The binder covers a patch of strands and loops, with a helix at its edge, on the tRNA-binding domain of the phenylalanine--tRNA ligase beta subunit from Sodalis glossinidius. The patch mixes hydrophobic side chains with basic and acidic ones. The binder is a nanobody (VHH), whose variable loops are called CDR1, CDR2 and CDR3.

Target sequence: AGRFTGVVVGRVVECRQHSNADKLRVTKVDVGGERLLDIVCGAPNCRAGLRVAVAMLGAVLPGDFKIKVAKLRGEPSEGMLCSFSELGITGDHDGIIELPAEAPIGQDIR

Starting nanobody: EVQLQESGGGLVQAGGSLRLSCAASGRTSSIFIVGWFRQAPGKEREFVAEIIWRLGSTYYADSVKGRFTISRDNAKNTVYLQMNSLKPEDTAVYYCAAVVNMDDNYSYWGQGTQVTVSS

Here is the predicted structure of the unmutated complex.
């Protein structure tokens, strides 16, 4: 059972490598809203087409970690693509969560 | 309210190695980024390296790339800077610093530790 709020299903629409930052990816993510979200991700499995767990602005992750707008090496980020560990789910999982292709965009993942 | 404590500084001959430590305490769950900066006498403080705690990504200043490695020990809330192939121009006070809660600036700083590289 996760102790988190504000995490929804999204789909990575665009994923490009950050021009000057090691292993960072600059993404545009669809969460079912009026516009795509700009989110910076450091996970090796981040790629266009992927269904992901998106911590929205105002989300609270385990450890009382609050999600807000950030700028990472010059790129805006208005959310976080979560790994299992970031949601307090134990296991030896690398990278961000990959949800099934059918996962309904915008749905709270709890 | 994060506190940072550097250690591991000292005197070393050119070509040598040194490992700095940055121990974090207080509300460490709020840490988003930890970085190392340095300041030589009469110069502006400059960025050395950073690790994005929750994303795992690292970034280095060009002047240290290939020689320095930043890493973390999750169990000890400690970040390390391994400095290899040291040069006299690496002489400076080294500071660790933290960004919390996805803020856009480093807001917590250690006291600094002196690194002196002799030729």
């Amino acid at each position: 059972a996760g102790r988190f709020t504000g995490v929804v299903v999204g789909r990575v629409v665009e994923c490009r490598q950050h021009s000057n930052a090691d292993k960072l990816r600059v993404t545009k993510v669809d969460v079912g809203g009026e516009r795509l979200l700009d989110i910076v991700c450091g996970a090796p499995n981040c790629r266009a087409g992927l269904r992901v767990a998106v911590a929205m602005l105002g989300a609270v992750l385990p450890g009382d970690f609050k999600i807000k707008v950030a700028k990472l090496r010059g790129e805006p980020s208005e959310g976080m693509l979560c790994s299992f560990s970031e949601l307090g789910i134990t296991g030896d999982h690398d990278g961000i969560i990959e949800l099934p292709a059918e996962a309904p965009i915008g749905q709270d993942i709890r | 309210e994060v506190q940072l404590q550097e250690s591991g500084g000292g005197l070393v001959q050119a070509g040598g190695s040194l490992r700095l430590s940055c121990a974090a305490s207080g509300r460490t769950s709020s840490i988003f980024i930890v970085g190392w900066f340095r300041q030589a006498p009469g110069k502006e403080r400059e960025f050395v390296a950073e690790i994005i705690w929750r994303l795992g990504s690292t970034y280095y200043a060009d002047s240290v790339k290939g020689r320095f490695t930043i890493s973390r020990d999750n169990a000890k809330n400690t970040v390390y800077l391994q400095m290899n192939s040291l040069k006299p121009e690496d002489t400076a006070v080294y500071y660790c610093a933290a960004v919390v809660n996805m803020d856009d600036n480093y807001s917590y700083w250690g006291q600094g530790t002196q690194v002196t590289v002799s030729s």

All structures and binding outcomes here are computed predictions, not measurements. Residues are numbered sequentially along each chain, without an antibody numbering scheme. Each mutant is made from the reference, meaning the best design so far, and is compared with it. The first reference is the starting nanobody, which has no reliable predicted placement on the target.

What does S30T in CDR1 do to the starting nanobody?

The mutant ranks better and becomes the reference. It now takes a definite position on the target, although T30 only grazes the target's G63, D64 and F65. Such light contact hardly explains the gain. Threonine branches at its beta carbon, next to the backbone, and may help by restricting the shape of the loop.

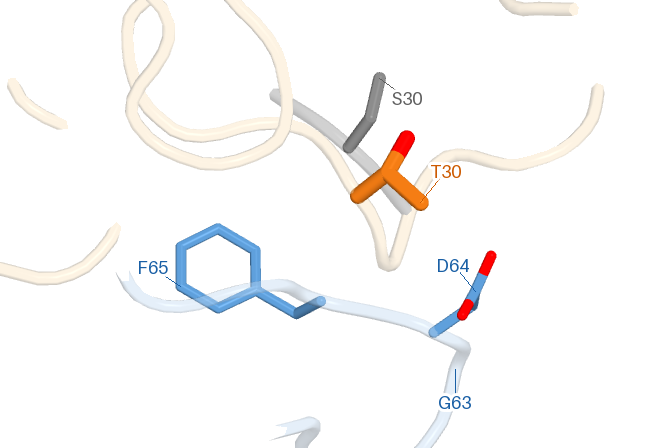
S30T is shown beside target G63, D64 and F65, with the old side chain gray, the new one orange and target residues blue. In every panel, a dashed line is a polar contact in that particular model; the text follows the consensus of the predictions, so the two can differ.

How does R54K, which exchanges one basic residue for another in CDR2, compare?

It ranks worse, so R54 stays. The arginine lies against target F65 and M80 and forms a salt bridge with target E86. Lysine touches the same residues but makes no salt bridge. Elsewhere, binder I52 replaces L55 against target L24, and binder M102 reaches target A70. The missing bridge is the likely cost, since arginine's broad guanidinium group can pair with a carboxylate in ways that lysine's amine cannot.

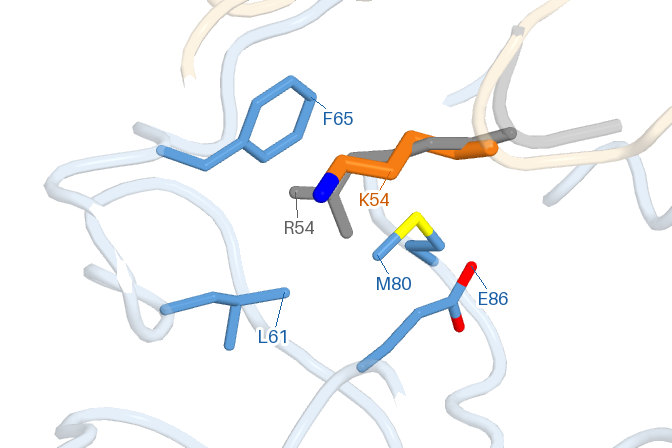
R54K is shown with target L61, F65, M80 and E86.

What happens when T30G removes the side chain at position 30?

This change is expected to hurt greatly and is dropped. T30 only brushes the target's G63 to F65, yet with glycine the nanobody can no longer be placed reliably. Glycine frees the backbone, so the result fits a role in holding CDR1 in shape.

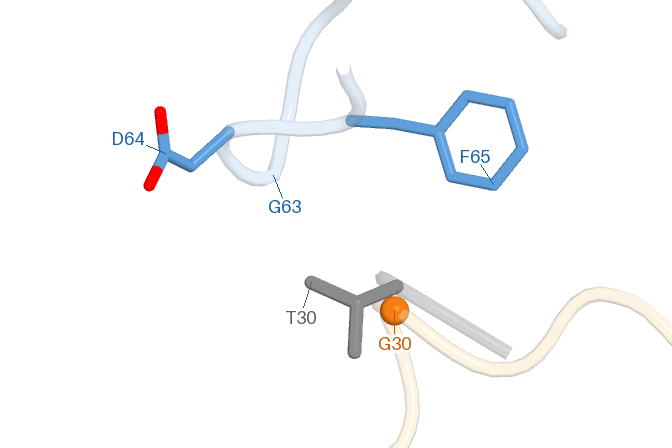
T30G is shown near target G63, D64 and F65.

And what about T30I at the same position?

It ranks about the same, and the reference keeps T30. Isoleucine skims the same target residues as threonine. Binder S57 gains a hydrogen bond to the backbone of target D22, while binder L55 and N101 lose their packing against target L24 and K66, respectively. Threonine and isoleucine are both beta-branched, unlike serine and glycine, which suggests that branching matters more here than a hydroxyl.

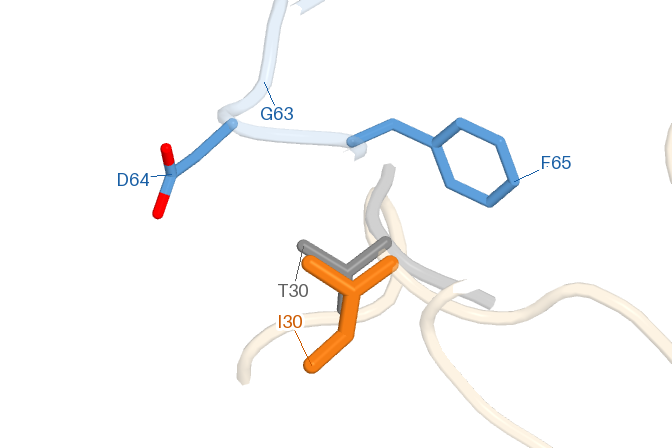
T30I is shown near target G63, D64 and F65.

How does the nanobody fare with the small polar side chain of R54S?

It ranks far worse, with no dependable pose, and R54 is retained. Serine is presumably too short either to cover target F65 and M80 or to reach target E86. Lysine preserves the packing, which may be why it costs less.

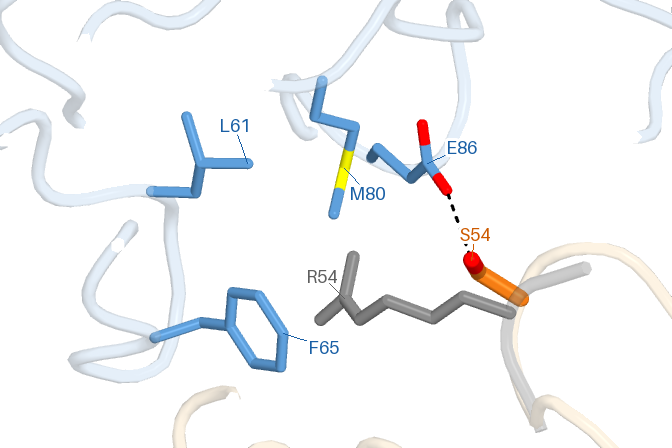
R54S is shown among target L61, F65, M80 and E86.

What follows from S29D/S57R, which puts an acid in CDR1 and a base in CDR2?

The pair is expected to hurt badly and is not kept. In the reference, S29 rests on target G63 and hydrogen-bonds to its backbone, while S57 touches target L24 and hydrogen-bonds to target R73. The mutant has no settled placement. Aspartate lacks serine's donor hydroxyl, and arginine would bring a positive charge near target R73, but the two effects cannot be separated here.

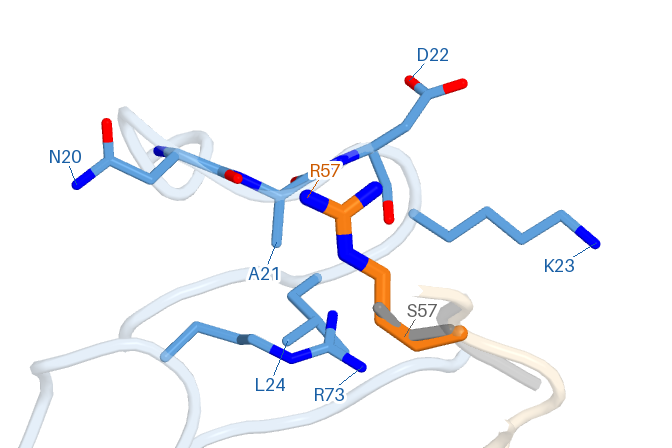
S57R is laid onto the earlier design's pose, beside target N20 through L24 and R73.

What is the effect of L55K, which charges a hydrophobic position in CDR2?

The ranking is essentially unchanged, so L55 remains. Leucine sits against target L24 and G42. Lysine instead runs along target G42, A43 and I96, hydrogen-bonds to the backbone of L81 and forms a salt bridge with E86. Binder R54 shifts its packing from target M80 to E86, and binder S57 and N101 stop packing against target L24 and K66. The gains and losses appear to cancel.

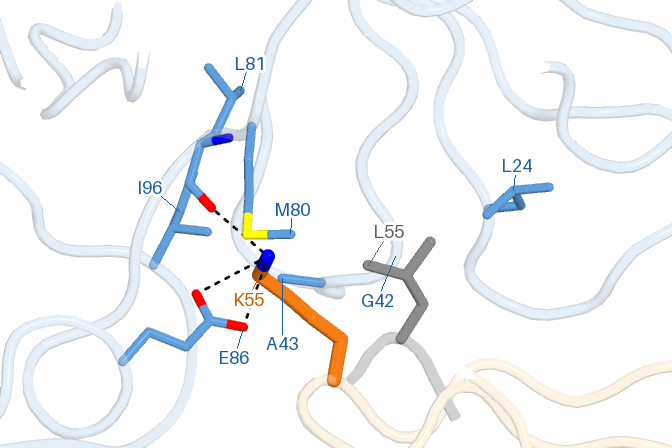
L55K is shown with target L24, G42, A43, M80, L81, E86 and I96.

Where does the CDR2 double mutant E50H/Y59K rank?

It comes out about level with the reference and is not adopted. Before the change, binder E50 forms a salt bridge with target R73, and binder Y59 leans on that same arginine. Afterwards the nanobody sits differently, with H50 against target F84 and K59 just reaching target D92 and D94. Because the tie is between different poses, it does not show that the R73 contacts are dispensable in the original one.

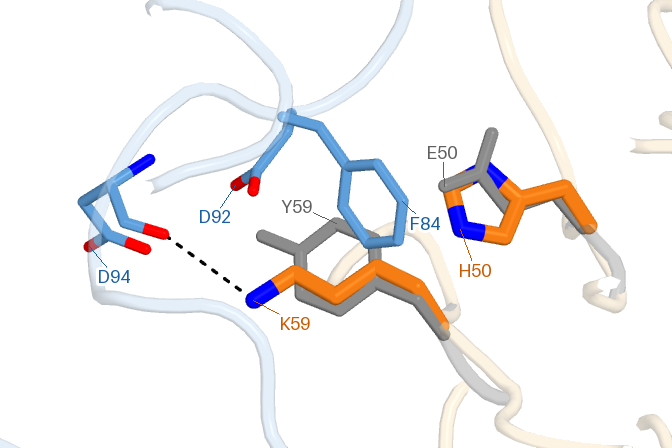
E50H/Y59K is shown with target F84, D92 and D94, with the old binder laid onto the new pose.

What comes of I31L, a swap of isomers in CDR1?

It is expected to make little difference, and I31 stays. Either side chain only grazes target F65. Binder M102 gains contact with target K68, while binder N101 loses its packing and hydrogen bond at target K66. Position 31 seems peripheral enough to accept either shape.

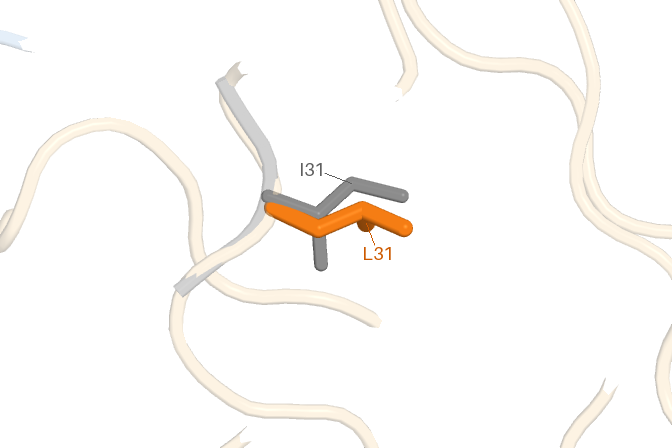
I31L is shown with no target residue close enough to draw.

How does F32H/L55V, spanning CDR1 and CDR2, turn out?

This mutant ranks far worse and is discarded. Binder F32 normally lies against target F65 and L72, and binder L55 against target L24 and G42, but no trustworthy pose survives the changes. A more polar ring and a shorter aliphatic side chain could both cover these hydrophobic residues less well. Neither change is tested alone, so neither can be singled out.

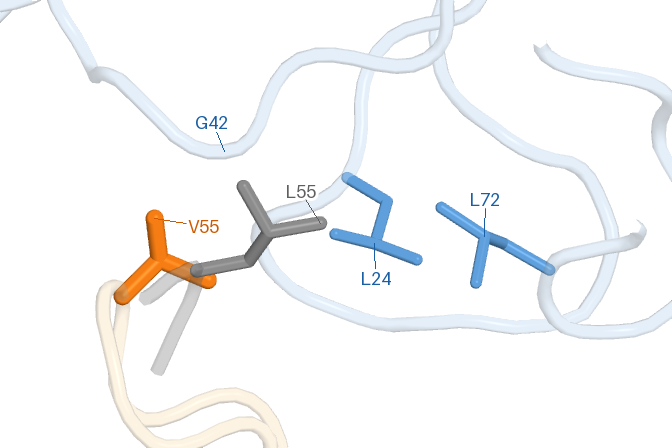
L55V is laid onto the earlier design's pose, near target L24, G42 and L72.

What does W53L, which removes a bulky ring system from CDR2, do?

It is expected to help, and the reference now carries S30T/W53L. Neither tryptophan nor leucine touches the target consistently, so contacts do not explain the result. An indirect effect on the loop that presents the neighbouring R54 is one possibility.

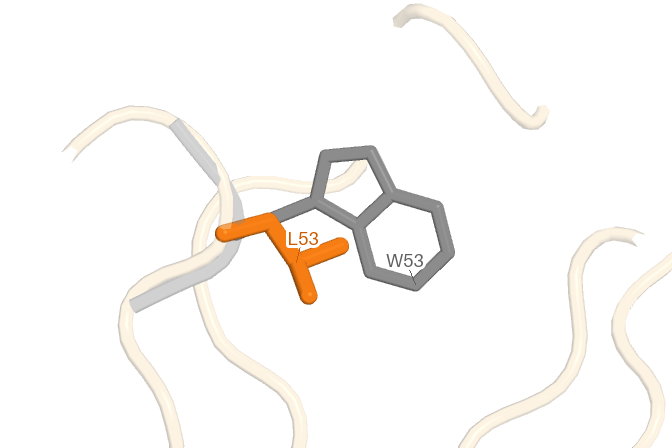
W53L is shown with no target residue near enough to include.

In CDR3, what is the result of M102S?

The mutant ranks far worse and is set aside. Methionine lies against target F65 and I67, whereas the serine mutant cannot be placed with confidence. This hydrophobic spot probably needs a side chain large enough to fill it.

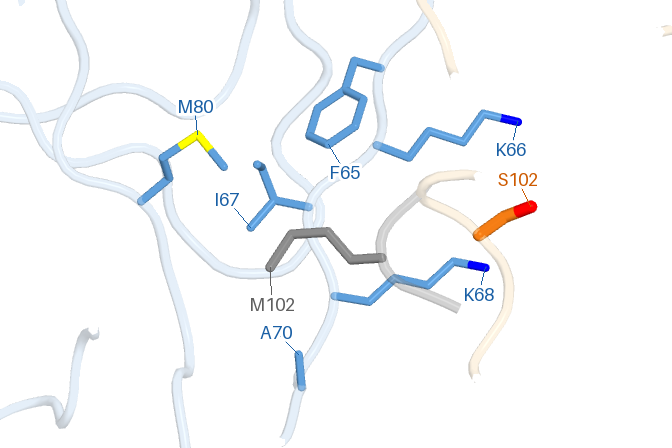
M102S is laid onto the earlier design's pose, with target F65 through K68, A70 and M80.

How does CDR1 respond to an aromatic ring from S29F?

The change is expected to hurt severely, so S29 is kept. Serine's packing and hydrogen bond at target G63 give way to a glancing contact with target F65. Binder L55 also leaves target L24 and G42, and binder N101 loses its bond to the backbone of target K66. New contacts from binder I52 to target L72 and from binder S57 to the backbone of target K23 evidently do not compensate. A large ring with no hydroxyl seems to unsettle the interface well beyond its own position.

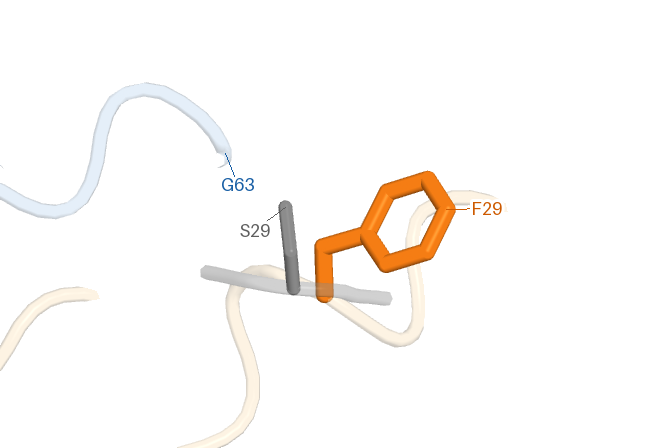
S29F is shown beside target G63.

What if D103I replaces an acid in CDR3 with a hydrocarbon?

It ranks far worse, and D103 remains. Aspartate forms a salt bridge with target K68, which isoleucine scarcely reaches. Losing the charge partner of that lysine, with almost no packing in return, is the likely cause.

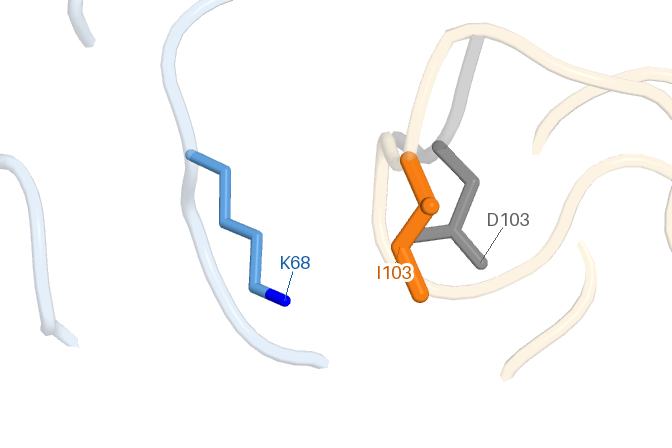
D103I is shown beside target K68.

How does N101K, also in CDR3, compare with the reference?

It ranks far worse and is not carried forward. Asparagine rests against target K66 and hydrogen-bonds to its backbone, while the lysine mutant has no well-defined pose. A positive charge here would sit near target K66 and K68, so repulsion is a plausible reason.

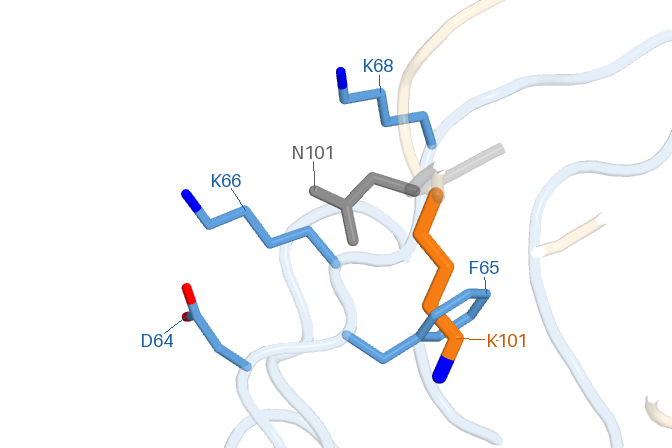
N101K is laid onto the earlier design's pose, near target D64, F65, K66 and K68.

What does the aliphatic side chain of S29I do?

It is expected to hurt a great deal, and the reference stands. Isoleucine cannot make serine's hydrogen bond to the backbone of target G63, and the placement becomes uncertain. Along with S29F, and less directly the pair containing S29D, this suggests a need for a small hydrogen-bond donor.

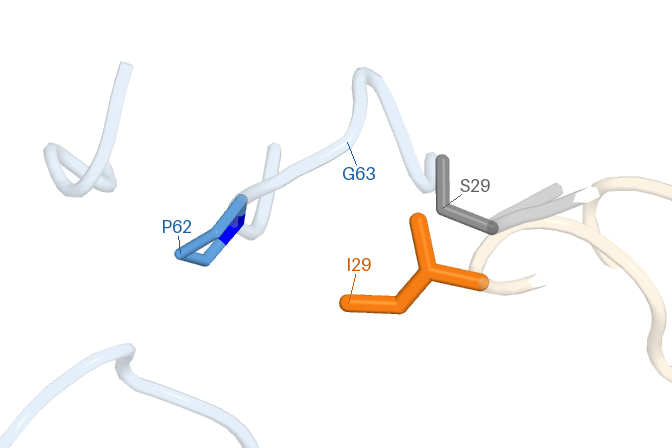
S29I is shown next to target P62 and G63.

Where does R54L, with a hydrophobic side chain in place of arginine, rank?

It ranks far worse, so R54 again stays. Leucine might seem suited to target F65 and M80, but it offers nothing to target E86, and no reliable pose emerges. The lysine, serine and leucine mutants together imply that this position needs both length and positive charge, best supplied by arginine.

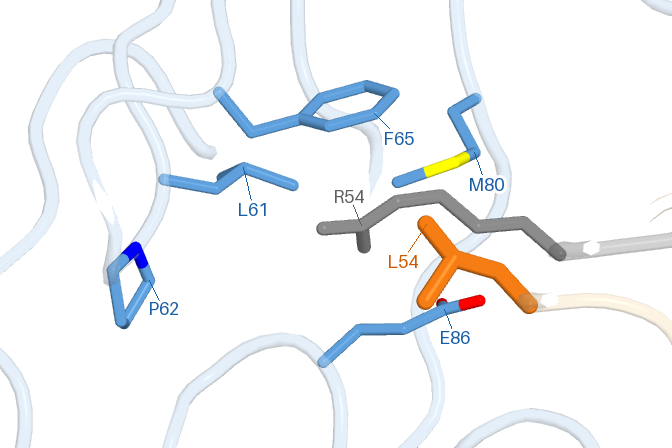
R54L is shown with target L61, P62, F65, M80 and E86.

What happens when M102H puts an imidazole ring in CDR3?

The mutant ranks far better and becomes the reference, now S30T/W53L/M102H. Histidine keeps methionine's contacts with target F65 and I67 and extends them to S77 and M80. It hydrogen-bonds to target S77 and to the backbone of target K68 and G79, and its own backbone pairs with that of target K66 and K68.

Its neighbours engage as well. Binder D103 now packs against target K68, and binder D104 lies on target A70 and bonds to the backbone of target K71. The ring probably provides the bulk that serine lacks and the polar atoms that methionine lacks, seating CDR3 along this stretch of the target.

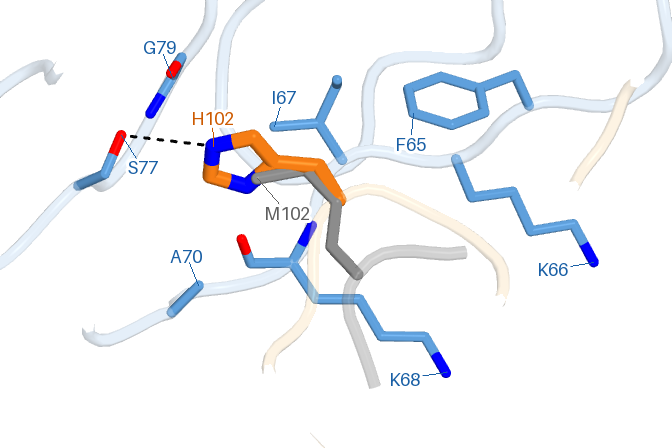
M102H is shown with target F65 through K68, A70, S77 and G79.

What is the outcome of G56N/N101D, with one change in CDR2 and one in CDR3?

The pair is expected to help, and both changes are kept. G56 has no lasting target contact, and N56 only brushes target K23. D101 retains asparagine's packing and backbone hydrogen bond at target K66 and adds packing and a salt bridge at target K68, while binder D103 gives up its own bridge to that lysine. An acid suits these lysines, in keeping with the poor result of N101K, but the gain cannot be assigned to either change alone.

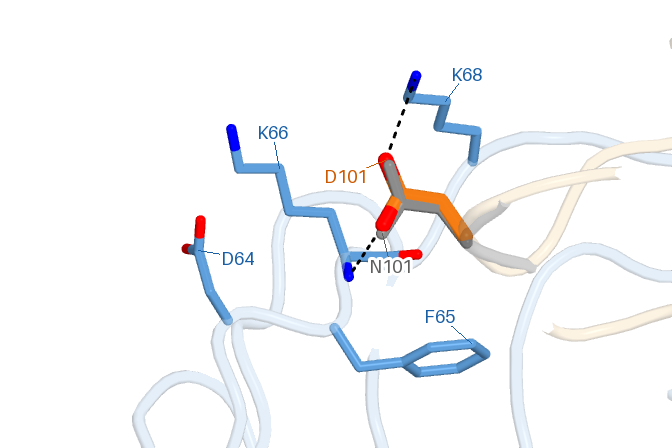
N101D is shown with target D64, F65, K66 and K68.

The best design overall is S30T/W53L/G56N/N101D/M102H. It ranks far better than the starting nanobody, and its interface is predicted with confidence.

Final sequence: EVQLQESGGGLVQAGGSLRLSCAASGRTSTIFIVGWFRQAPGKEREFVAEIILRLNSTYYADSVKGRFTISRDNAKNTVYLQMNSLKPEDTAVYYCAAVVDHDDNYSYWGQGTQVTVSS

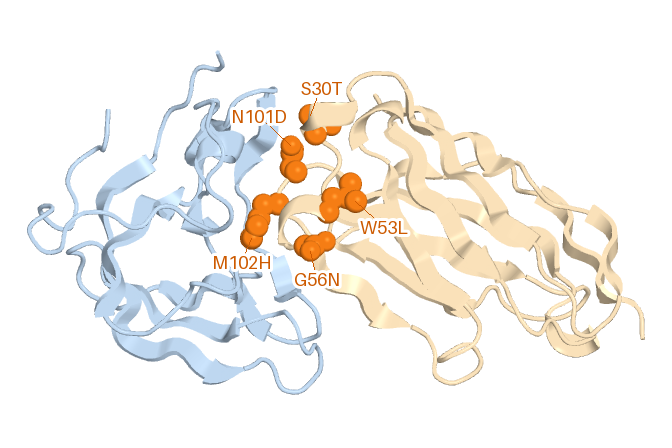
The final complex is shown with the target pale blue, the binder pale orange and the side chains that differ from the start as orange spheres.

The predictions favor a binder that surrounds target F65 and satisfies the charges and backbone groups around it. Binder F32, R54 and H102 all meet that phenylalanine. Position 54 does best with arginine, which also bridges to target E86, and position 102 with histidine, which both packs and hydrogen-bonds. Acidic residues at binder positions 101, 103 and 104 line the target's lysine-rich stretch from K66 to K71. In CDR1, the predictions favor serine at 29 against target G63 and a beta-branched residue at 30, while in CDR2 they prefer leucine to tryptophan at 53. The modelled interface is completed by binder R27 pairing with target D64, binder E50 and Y59 holding target R73, and binder L55 and S57 covering target L24.

The changes to avoid, by these predictions, are bulky hydrophobic residues at 29, glycine at 30, short or uncharged side chains at 54, lysine at 101, serine at 102 and a hydrophobic replacement for the acid at 103, along with the combinations S29D/S57R and F32H/L55V.